# Fitting a minibinder to a GIY-YIG nuclease

How does a small protein hold a surface where greasy side chains sit among charges and exposed backbone? Covering a leucine can pay off, but covering a polar group costs it its water, so the binder must offer something in return. This site, on a GIY-YIG nuclease family protein from Acinetobacter, poses both problems at once.

The target sequence: LNLAQLGALCISNLCATKPIEIKSGTIYVLRSKSDNSFIKEHKDVIHKIGVTTSKVNQRITDAKNDPTYLLADVELVASYGLPENIVPHKLEKLIHKVLQSAQLDINIEDRFGKPVKPKEWFLVSLNIINDIINHIKKGSIETVYYDAEKAQLISTS

The starting 67-residue minibinder: QEELSEDEESDEEQAERIRRLWRQLAKQLGKNPKNPKHIARDDEDFRELLQAGGGRINIEILFLRAQ

Co-folded model of the target and the binder:
Amino acid sequence: LNLAQLGALCISNLCATKPIEIKSGTIYVLRSKSDNSFIKEHKDVIHKIGVTTSKVNQRITDAKNDPTYLLADVELVASYGLPENIVPHKLEKLIHKVLQSAQLDINIEDRFGKPVKPKEWFLVSLNIINDIINHIKKGSIETVYYDAEKAQLISTS
Amino acid sequence: QEELSEDEESDEEQAERIRRLWRQLAKQLGKNPKNPKHIARDDEDFRELLQAGGGRINIEILFLRAQ
Repeated sequence: LNLAQLGALCISNLCATKPIEIKSGTIYVLRSKSDNSFIKEHKDVIHKIGVTTSKVNQRITDAKNDPTYLLADVELVASYGLPENIVPHKLEKLIHKVLQSAQLDINIEDRFGKPVKPKEWFLVSLNIINDIINHIKKGSIETVYYDAEKAQLISTS
Repeated sequence: QEELSEDEESDEEQAERIRRLWRQLAKQLGKNPKNPKHIARDDEDFRELLQAGGGRINIEILFLRAQ
């Protein structure tokens, strides 16, 4: 596995400029590979944003069976590493609040026919998501919100 | 003002498509879906995040697909 090889590369005291397995969490951004006509036509502007403390690939392996992933395979289009002193779910919650106006109202049934309402899919461009991340990095997100009617971030500085 | 050429759709064209889709969905799913302004400075959890990071949060890009 690539992880075992990277572990071997970290045998020196100076090896890890970026700890591969030592982060508080990862923000990941997904697109759905659903055959639903609306999703398929507009997949480049429909994104799931989540956080995990485990490996993203393991998290999405069974997406076809999970209504939170819209019962379809997904494609990873971005991931961002978080420093150890950050509580990942609080940051995820902040990002979702900033994007609250873009949240899609999706109703789907799981494989047993039970209704599920996934809440982490947003009608938003990848560029805007990356801009949000940059605002958080710079500490400038404090007065920023997303306006879905204008499809842009608004700064109230 | 000059934009880099995108594959098939510029950033502004994509934004216009998003605006149109949002209005379309608002009509189909109900009147006036929520458009709340969430300003992070009023969020206590966010202020705690900034304190822990010294005013900035060092997020590293691990992967970003150009599309």

Nothing here was tested at the bench: all structures and effects on binding are a model's predictions. Each trial makes its swaps on the running best, initially this starting design.

## Trial 1: L21N/D45L

In the binder's first helix, Leu21 rests against the target's Phe38, His42 and Leu123. In its second, Asp45 forms salt bridges with target Lys90 and Lys93. The pair of swaps comes out far behind in the prediction and is dropped. The model cannot place this binder reliably, and either the lost greasy side chain or the lost charge could be responsible.

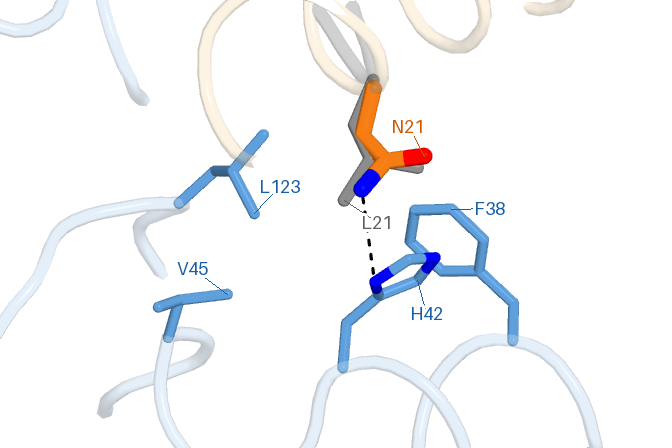
L21N near target Phe38, His42 and Leu123, with the old side chain gray, the new one orange and target residues blue. Dashes in these pictures mark polar contacts in a single prediction; the text follows the consensus of the predictions, so the two can differ.

## Trial 2: F63L

Phe63, on the binder's strand, lies over target Leu76, Val77 and Ala78, and its backbone hydrogen-bonds to Ser79. The prediction is about level, so Phe63 stays. Leucine keeps all these contacts, suggesting that a ring is not essential here.

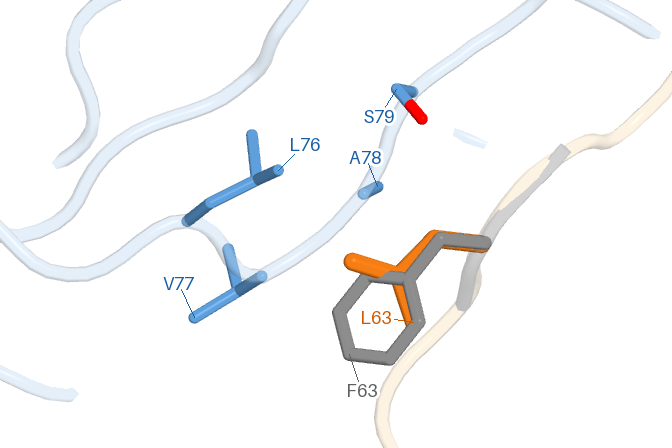
F63L beside target Leu76, Val77, Ala78 and Ser79.

## Trial 3: Q14L/I59V

Binder Gln14 hydrogen-bonds to target Asp44 and touches Val45, while the loop residue Ile59 nestles against target Tyr80, Leu82, Ile133 and Ile136. Together the swaps make little predicted difference, and neither is kept. Leu14 meets target Ser125 instead, and Val59 retains most of its greasy neighbors but loses Ile136 and a backbone hydrogen bond to Lys137. Both changes may be tolerated, or they may offset each other.

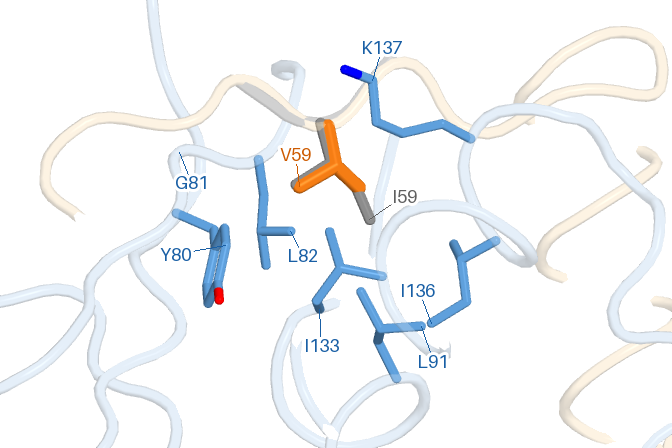
I59V among target Tyr80, Leu82, Ile133, Ile136 and Lys137.

## Trial 4: F46Y

From the binder's second helix, Phe46 presses on target Leu94, Ile141 and Glu142. Tyrosine comes out ahead in the prediction and joins the running best. Its ring still covers Leu94 and Ile141, so the added hydroxyl is the likely difference, although no hydrogen bond from it shows up in this structure.

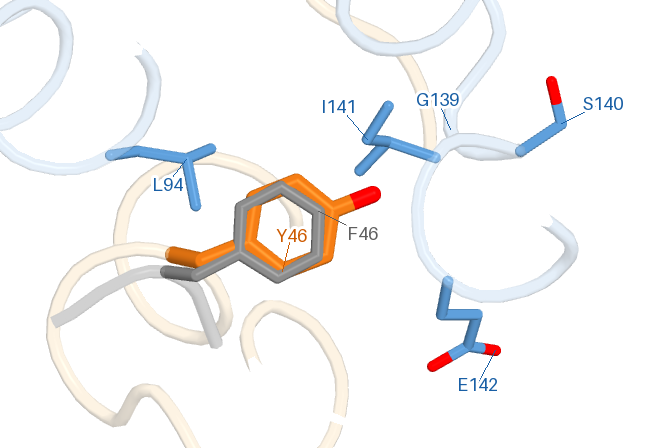
F46Y with target Leu94, Ile141 and Glu142.

## Trial 5: D43R

The binder's loop residue Asp43 touches target Leu94 and pairs with Lys97. Reversing its charge puts the design behind in the prediction, and aspartate stays. Arg43 finds a salt bridge with target Glu142, but gives up both old partners, and nearby binder residues lose their hold on target Tyr145 and Ile141. The new bridge apparently does not repay those losses.

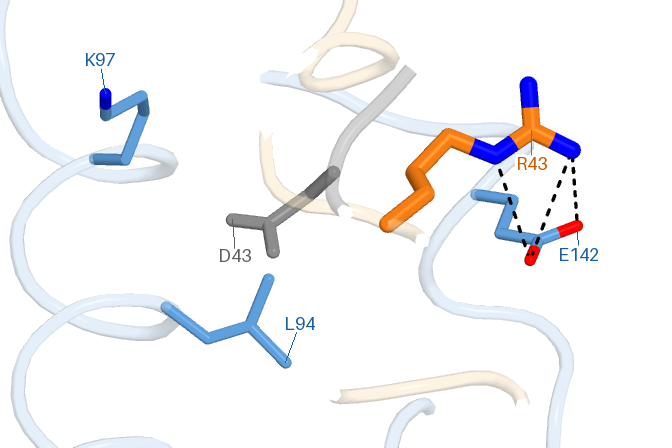
D43R with target Leu94, Lys97 and Glu142.

## Trial 6: F63Y

Binder Phe63 still covers the target strand from Leu76 to Ala78. With tyrosine, the prediction hardly moves, and the running best is unchanged. The ring keeps its contacts and binder Arg65 gains a hydrogen bond to the backbone of target Leu76, seemingly too little to matter.

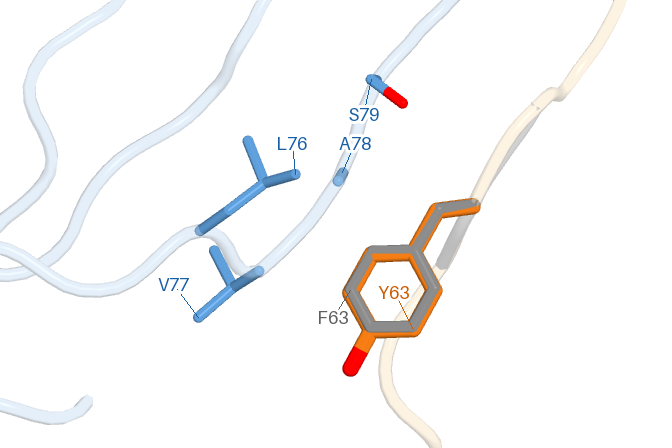
F63Y over target Leu76 through Ser79.

## Trial 7: I39V

Ile39, in the loop between the binder's helices, leans on target Lys97. The shorter valine comes out ahead in the prediction and is carried forward. It touches the same lysine, so the contacts leave the gain unexplained.

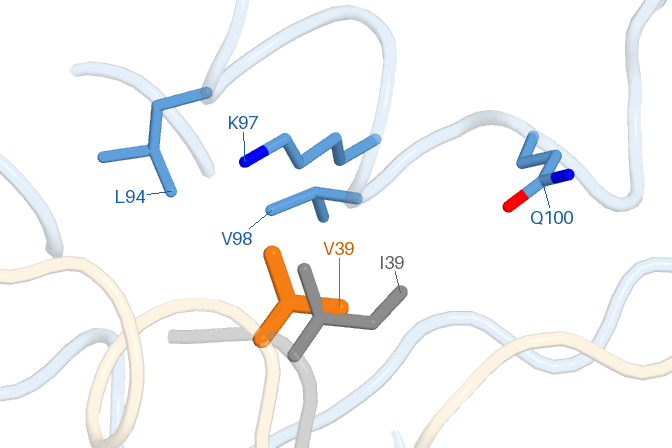
I39V near target Leu94, Lys97, Val98 and Gln100.

## Trial 8: R41Q/L50F

Binder Arg41 only grazes target Glu142, and Leu50, in the second helix, sits against target Gly139. This combination falls far behind in the prediction and is discarded. Gln41 remains peripheral and Phe50 adds target Ile141, while binder Ala40 loses Ile141 and Asp43 loses target Leu94. The larger ring may crowd the loop, but the loss of arginine could also matter.

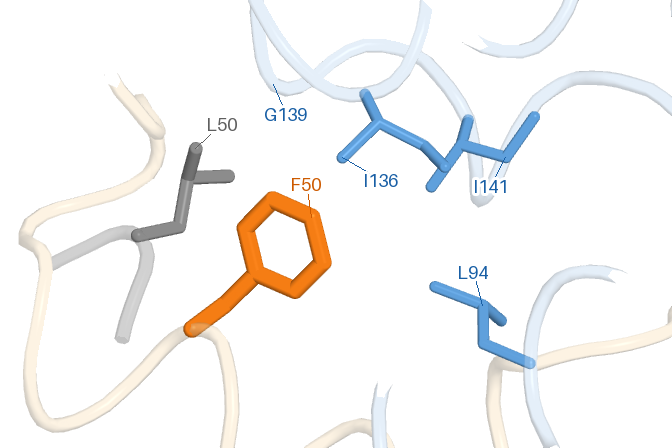
L50F near target Gly139 and Ile141.

## Trial 9: I59W/F63W

Binder Ile59 fits among target Tyr80, Leu82, Ile133 and Lys137, while Phe63 covers Leu76 to Ala78. The prediction puts the double tryptophan far behind, so it is set aside. Trp59 loses target Tyr80 and Ile133; Trp63 touches only Ala78 and loses the backbone bond to Ser79. Too much bulk is a plausible cause, though neither swap can be blamed individually.

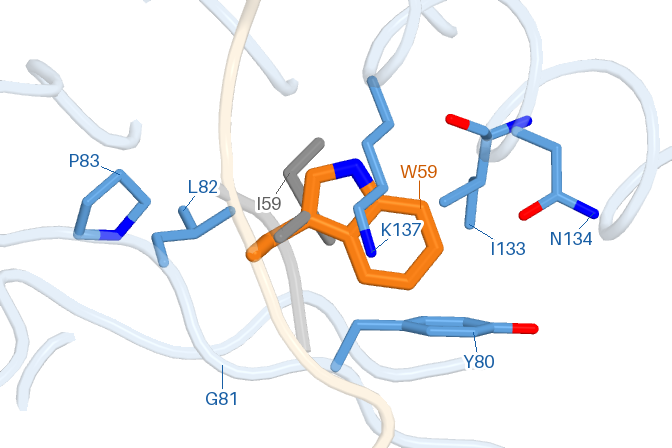
I59W near target Tyr80, Leu82, Ile133 and Lys137.

## Trial 10: I57Q

In the loop before the binder's strand, Ile57 contacts target Pro83 and Ile86 and makes a backbone hydrogen bond with Lys137. Glutamine comes out far behind in the prediction and is rejected. The binder shifts, leaving Gln57 just brushing target Ile136 through Gly139. Isoleucine's nonpolar side chain probably anchors this loop.

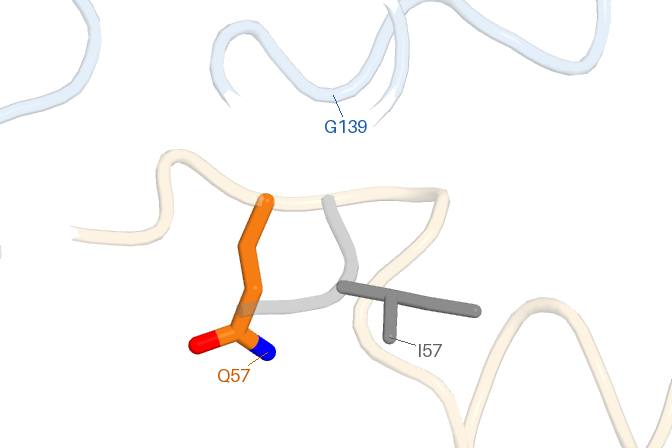
I57Q near target Gly139, with the old binder laid onto the new pose.

## Trial 11: Y46N

In the running best, binder Tyr46 covers target Leu94, Ile136 and Ile141, and now also hydrogen-bonds to the backbone of Ile136. Asparagine leaves the design far behind in the prediction; tyrosine remains. Asn46 finds no stable partner and the binder moves. A short polar side chain evidently cannot replace a ring across this greasy patch.

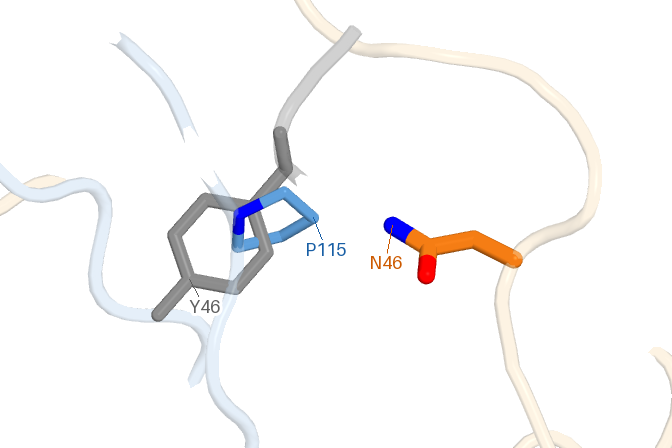
Y46N near target Pro115, with the old binder laid onto the new pose.

## Trial 12: R41T

The binder's Arg41 makes only glancing contact with target Glu142. Threonine lands behind in the prediction and is not kept. It sits more firmly on Glu142, yet binder Val39 and Asp43 lose target Lys97 and Leu94, respectively. Since both trials that replace Arg41 lose ground, it may help shape the loop or complement the nearby negative charge.

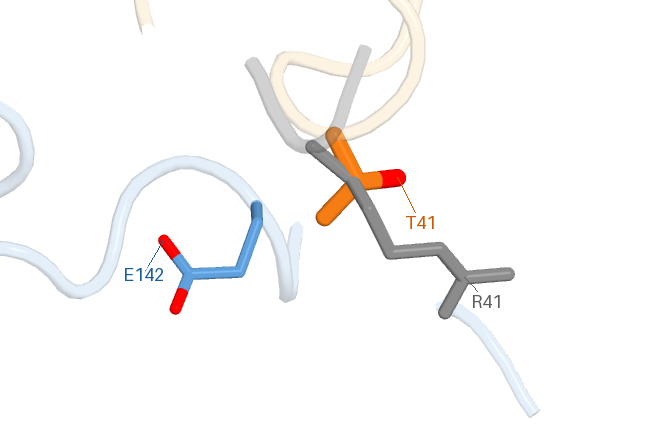
R41T beside target Glu142.

## Trial 13: I57S

Binder Ile57 again starts out against target Pro83 and Ile86. In the prediction, serine finishes far behind, so isoleucine stays. Ser57 merely skims target Ile136 through Gly139, and binder Tyr46 loses its hydrogen bond. With both a long and a short polar replacement faring poorly, nonpolar packing looks like the requirement.

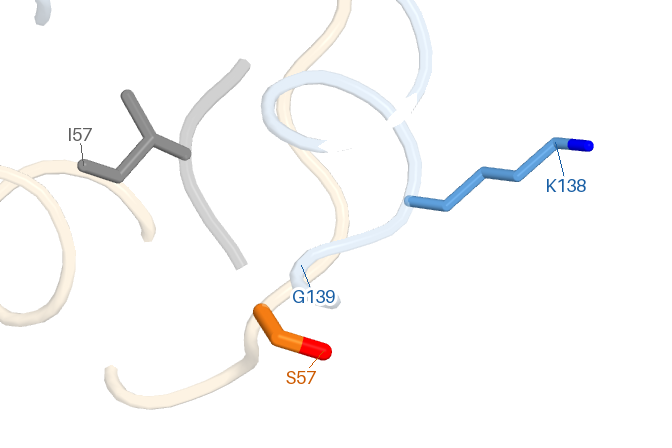
I57S near target Lys138 and Gly139, with the old binder laid onto the new pose.

## Trial 14: Y46F

This swap removes the hydroxyl from binder Tyr46, which packs against target Leu94, Ile136 and Ile141 and bonds to the Ile136 backbone. Phenylalanine comes out behind in the prediction, and tyrosine is retained. The ring keeps Leu94 and Ile141 but loses Ile136, hydrogen bond included. Across the variants here, the ring appears to supply the main grip and the hydroxyl an extra tether.

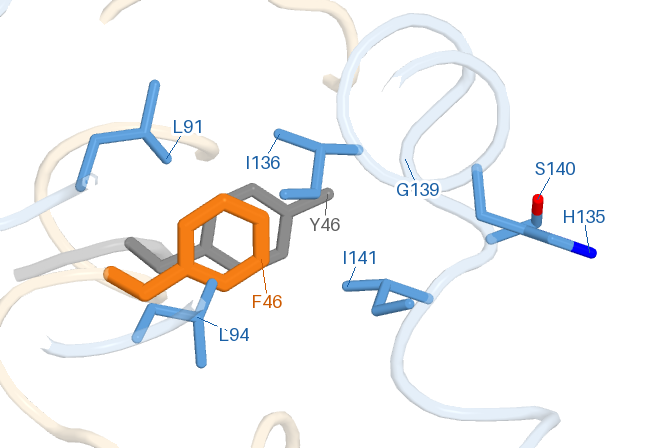
Y46F with target Leu94, Ile136 and Ile141.

## Trial 15: N58D/F63Y

The binder's loop residue Asn58 lightly touches target Gly81 and Pro83, and Phe63 lies over Leu76 to Ala78. The pair comes out ahead in the prediction, and both swaps enter the running best. Their own contacts are unchanged, but binder Lys31 and Arg65 gain hydrogen bonds to the backbones of target Gln103 and Leu76, respectively. F63Y alone was neutral on an earlier design, which hints at a role for Asp58 or the combination, but N58D is never tried alone.

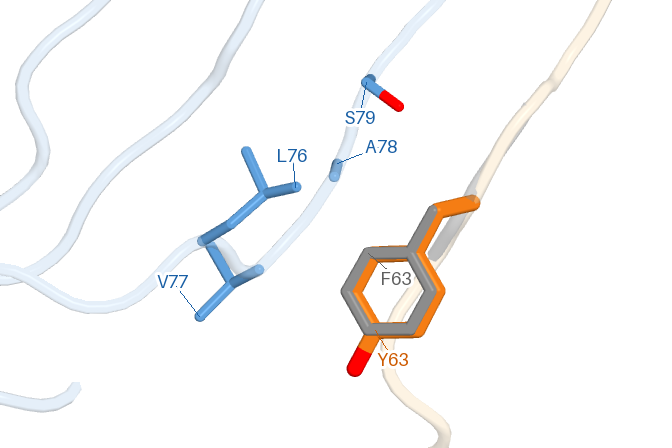
F63Y alongside target Leu76 through Ser79.

## Trial 16: L62D

On the binder's strand, Leu62 touches target Ser79, Tyr80 and Gly81 and pairs its backbone with Ser79. Aspartate roughly ties in the prediction, so leucine stays. Asp62 preserves the pairing and trades some packing for a hydrogen bond to the Gly81 backbone, apparently an even exchange.

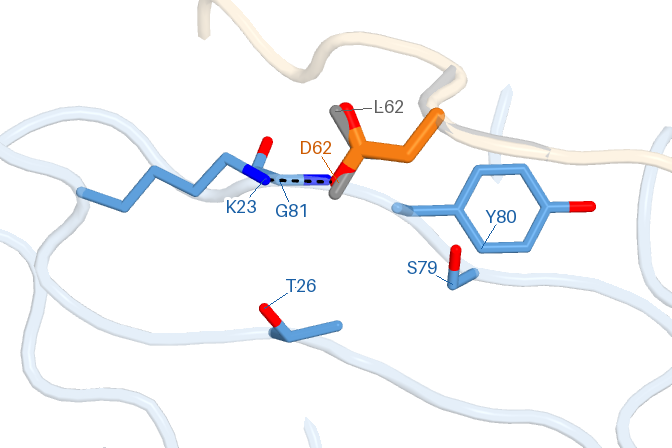
L62D beside target Ser79, Tyr80 and Gly81.

## Trial 17: Y63H

Binder Tyr63 covers target Leu76, Val77 and Ala78, with its backbone bonded to Ser79. Histidine drops behind in the prediction and is not adopted. It keeps those contacts and hydrogen-bonds to the Leu76 backbone, but the bonds that binder Lys31 and Arg65 had gained disappear. Given that leucine and tyrosine each matched phenylalanine, histidine may be too polar for this patch.

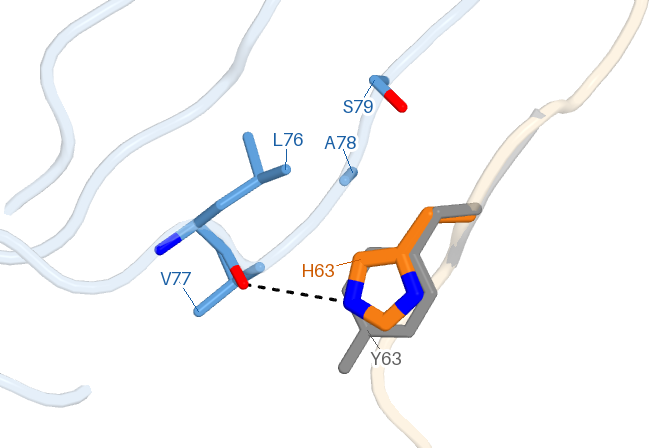
Y63H against target Leu76 through Ser79.

## The overall best

The design from trial 15, carrying I39V/F46Y/N58D/F63Y, comes out far ahead of the start in the prediction, and its interface is modelled with confidence.

Its sequence: QEELSEDEESDEEQAERIRRLWRQLAKQLGKNPKNPKHVARDDEDYRELLQAGGGRIDIEILYLRAQ

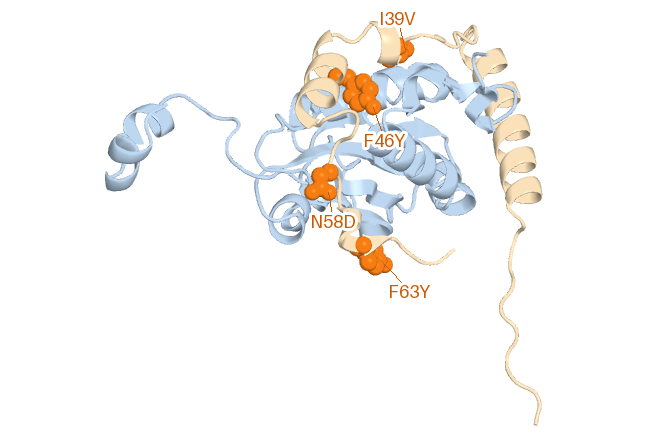
The final complex, with the target pale blue, the binder pale orange and side chains that differ from the start as orange spheres.

## What this target wants

The predictions favor well-fitted nonpolar anchors. The clearest are tyrosine at binder position 46, covering target Leu94 and Ile141 while bonding to the Ile136 backbone, and isoleucine at 57, against target Pro83 and Ile86. Polar, ringless replacements at either position cost heavily.

The binder's strand pairs with the target's backbone from Val77 to Gly81. Binder position 63 suits tyrosine, phenylalanine or leucine, with Tyr63 plus Asp58 the best combination tried, while 62 accepts leucine or aspartate. Position 59 appears to suit a branched aliphatic side chain.

In the loop between the binder's helices, the predictions prefer Val39, Arg41 and Asp43. Binder Leu21, on a greasy patch, and Asp45, beside target Lys90, are worth preserving, though they were only changed together.

The predictions discourage histidine at binder position 63, charge reversal at 43 and, less certainly because those swaps came in pairs, bulkier rings at 50, 59 and 63. A new contact is a poor bargain when it displaces those around it.